Biochemist: The target is a helix-turn-helix transcriptional regulator from Bacillota: MIKNIAVPPGATIREQLENRGIPQKEFALRMGMSEKHISSLIGGYVKLDHNTALKLETVLGILAEFWDRFEYLYREQLKYQGESEGK

The starting nanobody, numbered sequentially, is: EVQLVESGGGLVQPGGSLRLSCVGSGRTISTSILGWYRQAPGQEPEFLARIITQGNIYYADSVKGRFTISRDLAKSTVYLQMDYLKPEDTAVYYCNAIDPFRLQQAWGQGTQVTVSS

Predicted starting complex, target first:
Amino acid sequence: MIKNIAVPPGATIREQLENRGIPQKEFALRMGMSEKHISSLIGGYVKLDHNTALKLETVLGILAEFWDRFEYLYREQLKYQGESEGK
Amino acid sequence: EVQLVESGGGLVQPGGSLRLSCVGSGRTISTSILGWYRQAPGQEPEFLARIITQGNIYYADSVKGRFTISRDLAKSTVYLQMDYLKPEDTAVYYCNAIDPFRLQQAWGQGTQVTVSS
């Protein structure tokens, strides 16, 4: 059901890139990261650490605190959903 | 604890319009990321639109140009104006609020929209 959806910060990253017409390759360069790392970040497969949040603020103009707190909520929601139960 | 209640759903003919409301109770939504989703029977939930805290708006391609998300922070309400409705828009519509600054998330219980000739 809808209540089982954990909304990752990466969804917002993807949305901002699409609205601004920024290809992931260009974004990766601006973030100083590989395209693979960016893809994993957008998909929620790697943690969005504070250094990444600072870079997101510089590149997208969205506060690092927003990203830090959003990541925290996402990871807490994953624990609540019992994601490990789906081995 | 924030609670979200959707309203404004109903039966409408193709080409018609509806305005959904989602009222947050117990707390302001001024620091929230606000979104609308829908789910038809037997299908995965579909993301429709989002307003992030700073005011940036995003629409999914399936509804861009037909749906408009907006908010009234004084009333703790987020809206979804739906124009040019099609039978494929038939679904239960849910609002979502994520407040990173208060570390809270909530979903509404949903409002049914049926588009049928």
């Amino acid at each position: 059901m809808i209540k089982n959806i954990a909304v990752p910060p990466g969804a917002t990253i993807r949305e901002q890139l699409e609205n601004r017409g920024i290809p992931q390759k260009e974004f990766a360069l601006r973030m100083g990261m590989s395209e693979k790392h960016i893809s994993s970040l957008i998909g929620g497969y790697v943690k969005l650490d504070h250094n990444t949040a600072l870079k997101l603020e510089t590149v997208l103009g969205i506060l690092a605190e927003f990203w830090d707190r959003f990541e925290y909520l996402y990871r807490e929601q994953l624990k609540y959903q019992g994601e490990s139960e789906g081995k | 604890e924030v609670q979200l209640v959707e309203s404004g759903g109903g039966l409408v003919q193709p080409g018609g319009s509806l305005r959904l409301s989602c009222v947050g109770s117990g707390r302001t939504i001024s620091t929230s990321i606000l979104g609308w989703y829908r789910q038809a029977p037997g299908q995965e939930p579909e993301f429709l639109a989002r307003i992030i805290t700073q005011g940036n708006i995003y629409y999914a391609d399936s509804v861009k140009g037909r749906f408009t998300i907006s908010r009234d922070l004084a009333k703790s309400t987020v809206y979804l104006q739906m124009d040019y409705l099609k039978p494929e828009d038939t679904a239960v519509y849910y609002c979502n609020a994520i407040d990173p600054f208060r570390l809270q998330q909530a979903w509404g219980q949903g409002t049914q929209v049926t588009v049928s000739s």

Structural biologist: All structures and shifts in binding here are computed, and none has been checked by measurement.

Biochemist: What happens with I98→F/P100→R in the binder's CDR3?

Structural biologist: I98 rests on the target's V7 and F70, and P100 on its F66, R69 and F70. The variant is predicted to bind far more weakly, with no reliable pose. Phenylalanine may crowd the patch, or arginine may be repelled by R69; this step cannot separate them.

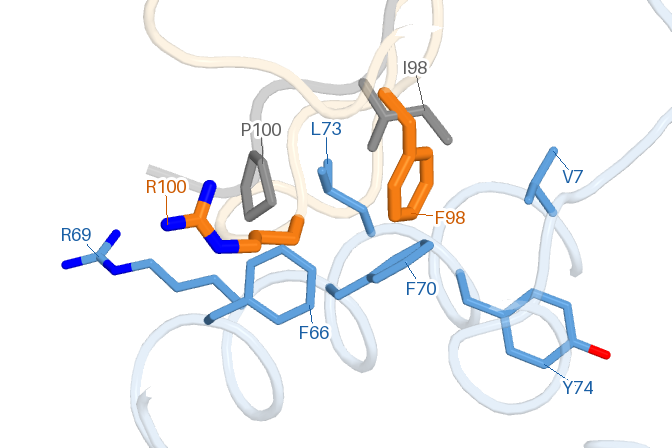
I98→F/P100→R laid onto the baseline pose near target V7, F66, R69 and F70, with old side chains gray, new ones orange and target residues blue. Each close-up shows one of several predicted models, with close polar atoms joined by dashes; the text counts only contacts that most of the models share.

Biochemist: And I33→R/T53→S?

Structural biologist: I33 in CDR1 contacts target F66 and F70, while T53 in CDR2 grazes F66. The pair is computed to be strongly unfavorable, and no convincing complex emerges. Burying a charge against aromatic rings could be costly, though the serine may contribute.

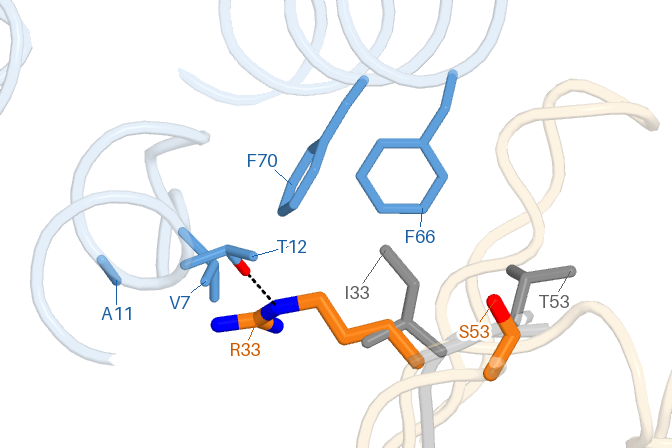
I33→R/T53→S near target T12, F66 and F70.

Biochemist: What about Y58→F/F101→W?

Structural biologist: Y58 in CDR2 lies against target E15 and E18, hydrogen bonding to E18; F101 in CDR3 meets target E65 and R69. This design is predicted to bind more tightly and becomes the baseline. F58 keeps the packing without the hydrogen bond. W101 covers L63, E65 and F66 and makes a backbone hydrogen bond with R69, while binder Q105 gains one to the target's L73 backbone. The broader ring may help, but neither edit is isolated.

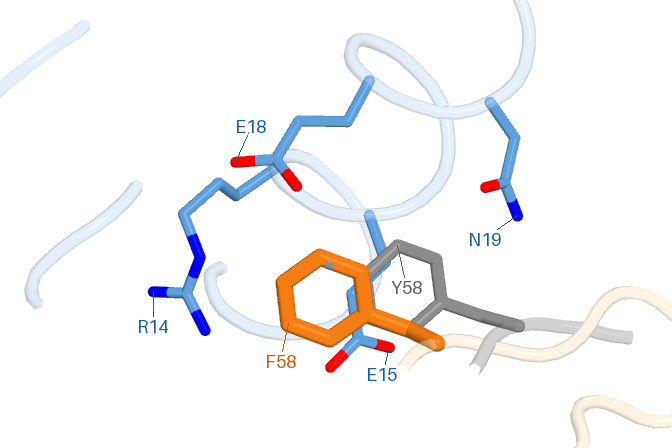
Y58→F beside target R14, E15, E18 and N19.

Biochemist: How does L103→D fare?

Structural biologist: This CDR3 leucine leans on target R69. Replacing it is computed to be unfavorable. Aspartate forms a salt bridge with R69, which apparently fails to repay the lost nonpolar contact and the cost of shedding water.

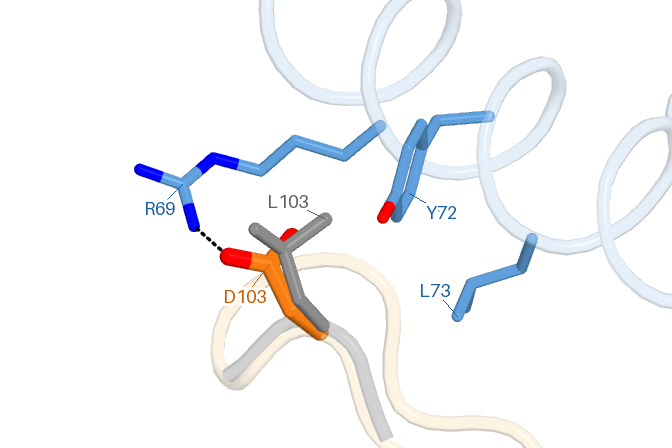
L103→D beside target R69, Y72 and L73.

Biochemist: What does I33→W do?

Structural biologist: I33 still sits against target F66 and F70. With tryptophan, the nanobody is predicted to bind much more weakly and has no dependable pose. Arginine and tryptophan are both larger than isoleucine, so limited room could explain both results.

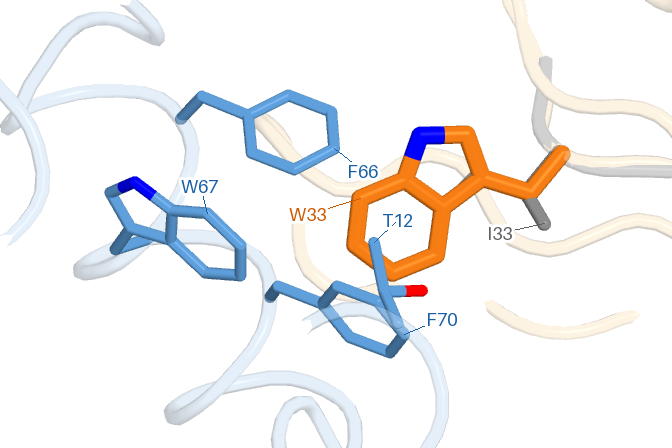
I33→W laid onto the baseline pose near target T12, F66, W67 and F70.

Biochemist: And I52→F in CDR2?

Structural biologist: I52 only brushes target T12, E15 and Q16. The edit is computed to be favorable and joins the baseline. F52 settles against T12 and E15, although binder I33 loses contact with F70. The ring probably spans a gap that isoleucine leaves open.

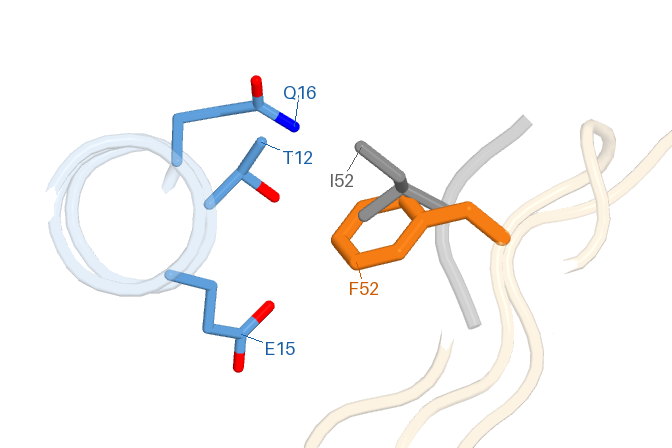
I52→F beside target T12, E15 and Q16.

Biochemist: Next is T28→I/I57→T.

Structural biologist: Neither T28 in CDR1 nor I57 in CDR2 holds a lasting target contact in the baseline. Tighter binding is predicted, so both edits carry forward. I28 stays clear, while T57 makes a backbone hydrogen bond with target N19. Framework Y37 gains target I5, and F52 loses T12. A subtle reseating may be responsible, but neither edit can be credited alone.

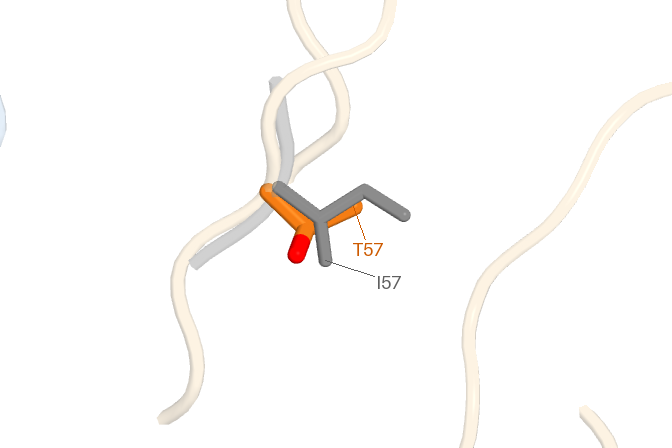
I57→T, with no target residue close enough to draw.

Biochemist: What comes of Q54→L/Q105→N?

Structural biologist: Q54 in CDR2 has no persistent contact; Q105 in CDR3 lies on target L73 and hydrogen bonds to its backbone. The variant is predicted to bind more weakly. L54 finds no partner, and N105 only skims L73 and Q77, though F52 regains T12. Either the shorter amide or an exposed leucine could be the cost.

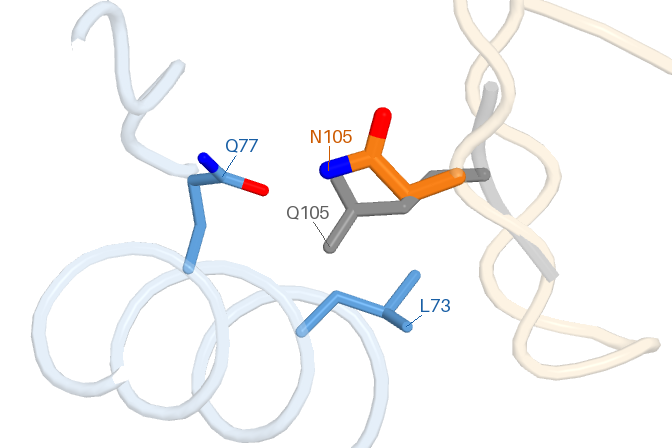
Q105→N beside target L73 and Q77.

Biochemist: And L34→V/Q104→L?

Structural biologist: L34 in CDR1 makes no regular target contact, and Q104 in CDR3 just reaches target L73. Predicted binding is essentially unchanged, so the baseline stays. V34 and L104 remain similarly peripheral. Binder Q105 loses its hold on L73, suggesting that this contact is dispensable.

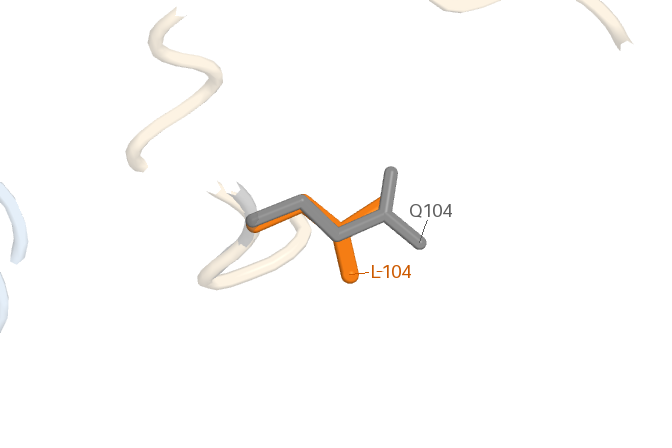
Q104→L, with no target residue near enough to show.

Biochemist: What if the pair is L34→V/Q105→N?

Structural biologist: L34 is off the interface, and Q105 has its packing and hydrogen bond at target L73. This is computed to be neutral. V34 stays uninvolved, and N105 retains only the packing, so the hydrogen bond seems to add little.

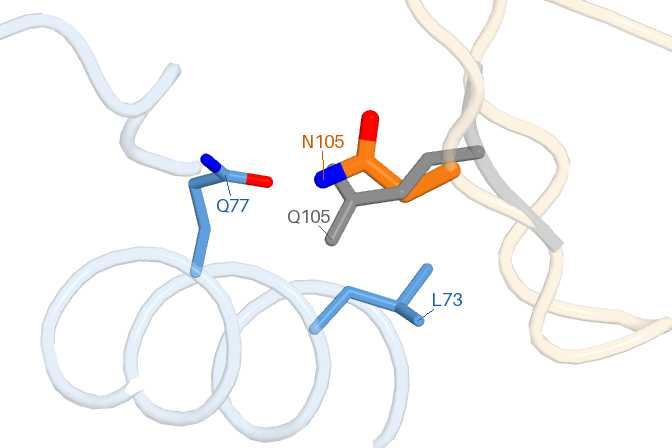
Q105→N near target L73 and Q77.

Biochemist: How about D99→S/Q104→L?

Structural biologist: Both CDR3 residues lightly touch target L73. Together the edits are computed to be unfavorable. The replacements touch it just as lightly, but binder Y37 loses target I5, and Q105 stops packing against L73. Since Q104→L was tolerated in another pairing, I suspect D99 helps shape the loop.

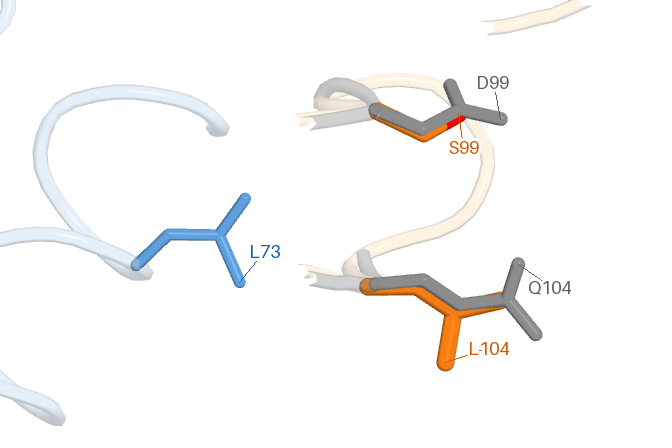
D99→S/Q104→L near target L73.

Biochemist: And Q105→N alone?

Structural biologist: Q105 starts with the same packing and hydrogen bond at target L73. Predicted binding hardly moves. Asparagine again keeps just the packing, which points to Q54→L, or the combination, as the cost in that earlier pair.

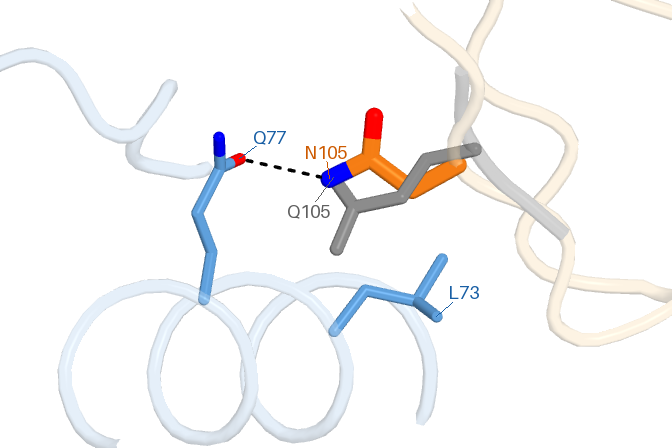
The single edit Q105→N beside target L73 and Q77.

Biochemist: What does Q104→E change?

Structural biologist: Q104 is at the fringe of target L73. The edit is computed to be neutral. Glutamate makes the same glancing contact, and its charge probably stays in solvent.

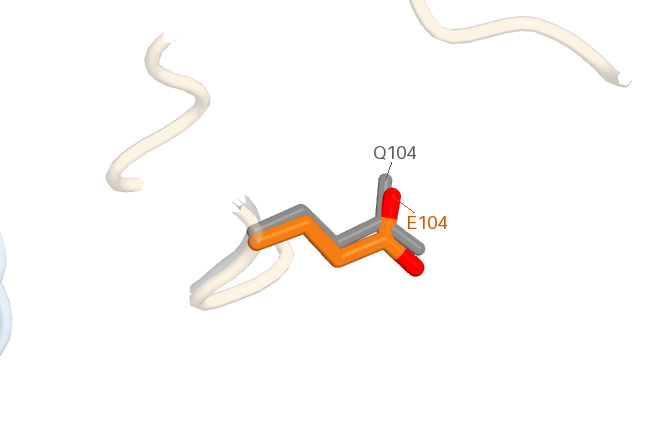
Q104→E, with no target residue within drawing range.

Biochemist: What about F58→L?

Structural biologist: F58 lies across target E15 and E18. Leucine is predicted to bind more weakly. It merely grazes A11, R14 and E18; binder F52 regains T12, but Q105 loses its packing on L73. A flat ring, whether tyrosine or phenylalanine, seems better at covering the glutamates' carbon chains.

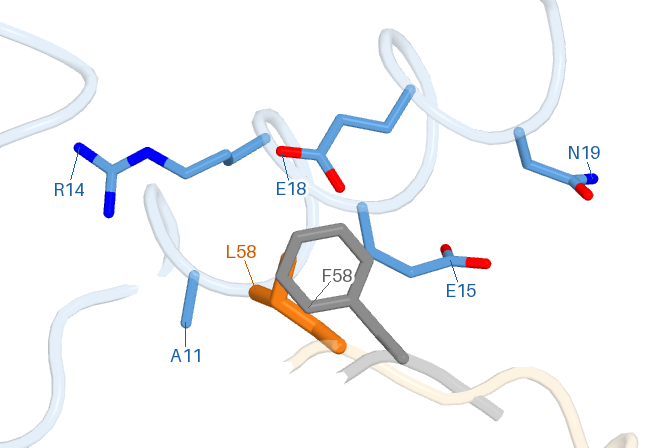
F58→L beside target A11, R14, E15 and E18.

Biochemist: And N56→D/D99→S?

Structural biologist: N56 in CDR2 brushes target N19, as D99 does L73. The computed result is about level with the baseline. D56 hydrogen bonds to target Q16, and S99 still skims L73. Framework W107 gains target K3, while Y37 loses I5. The new bond may offset a cost from serine, though that is uncertain.

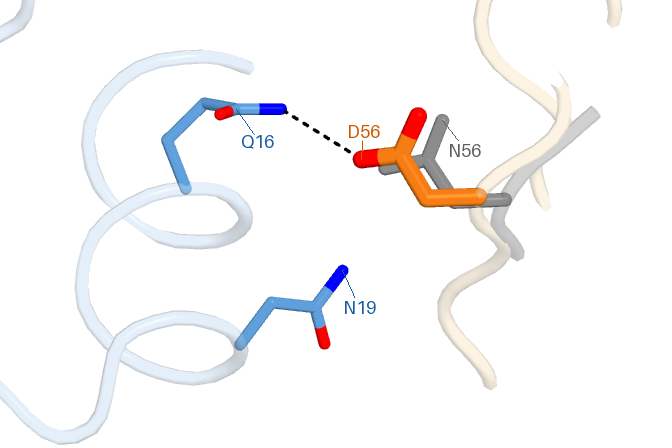
N56→D beside target Q16 and N19.

Biochemist: How does D99→T do?

Structural biologist: D99 has only its faint contact with target L73. The swap is computed to be unfavorable. Threonine touches no more, and binder Q105 loses its hydrogen bond. Y37 loses target I5, and W107 trades V7 for K3. These remote changes fit the idea that aspartate supports the loop.

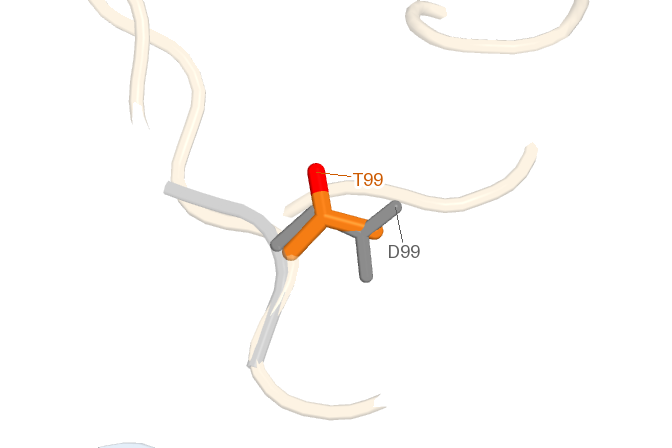
D99→T, with no target residue close enough to appear.

Biochemist: What happens with N96→W/Q105→H?

Structural biologist: N96 in CDR3 grazes target V7, and Q105 holds L73. Far weaker binding is predicted. W96 presses against V7, while H105 moves to Q77. Binder I98 exchanges V7 for L73, and F52 regains T12. Tryptophan may be displacing I98, although histidine could share the blame.

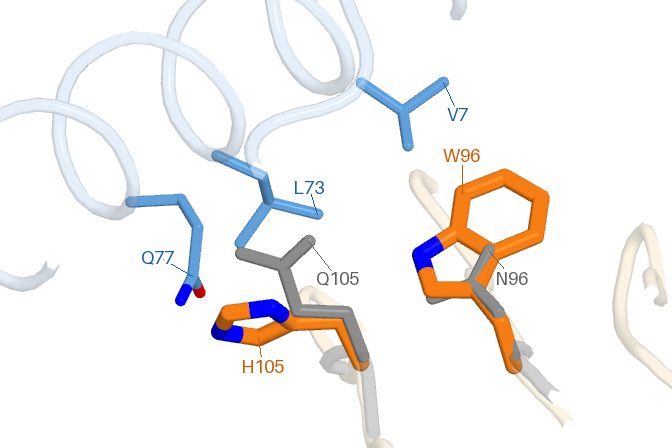
N96→W/Q105→H near target V7, L73 and Q77.

Biochemist: Which design comes out best overall?

Structural biologist: The one carrying T28→I/I52→F/I57→T/Y58→F/F101→W, which has a confidently modelled interface and is predicted to bind far more tightly than the start.

Its sequence is: EVQLVESGGGLVQPGGSLRLSCVGSGRIISTSILGWYRQAPGQEPEFLARIFTQGNTFYADSVKGRFTISRDLAKSTVYLQMDYLKPEDTAVYYCNAIDPWRLQQAWGQGTQVTVSS

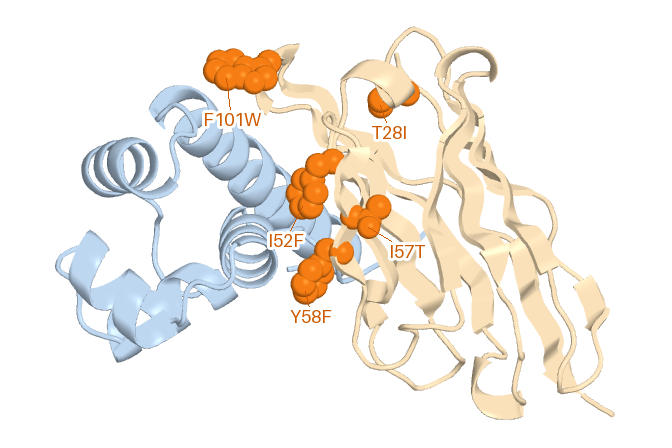
The final complex, with the target pale blue, the binder pale orange and side chains that differ from the start as orange spheres.

Biochemist: So what does this target want from a binder?

Structural biologist: The predictions favor compact nonpolar residues, I33, I98 and P100, over the target's V7, F66 and F70 patch. Beside them, W101 spreads across target L63, E65 and F66, and L103 covers R69 and L73.

Around target E15 and E18, they favor aromatic rings at binder 52 and 58. R50 supplies a salt bridge to E15, and T57 a backbone hydrogen bond with N19. Framework Y37, P45, Y94 and W107 cover the target's I2, I5 and V7.

Binder 104 tolerates varied side chains, and 105 accepts either amide. The predictions argue against bulk at 33, aspartate at 103, leucine at 58 and threonine at 99, where aspartate looks safest. Larger residues at 96, 98 and 100 also look risky, though they appear only in paired edits.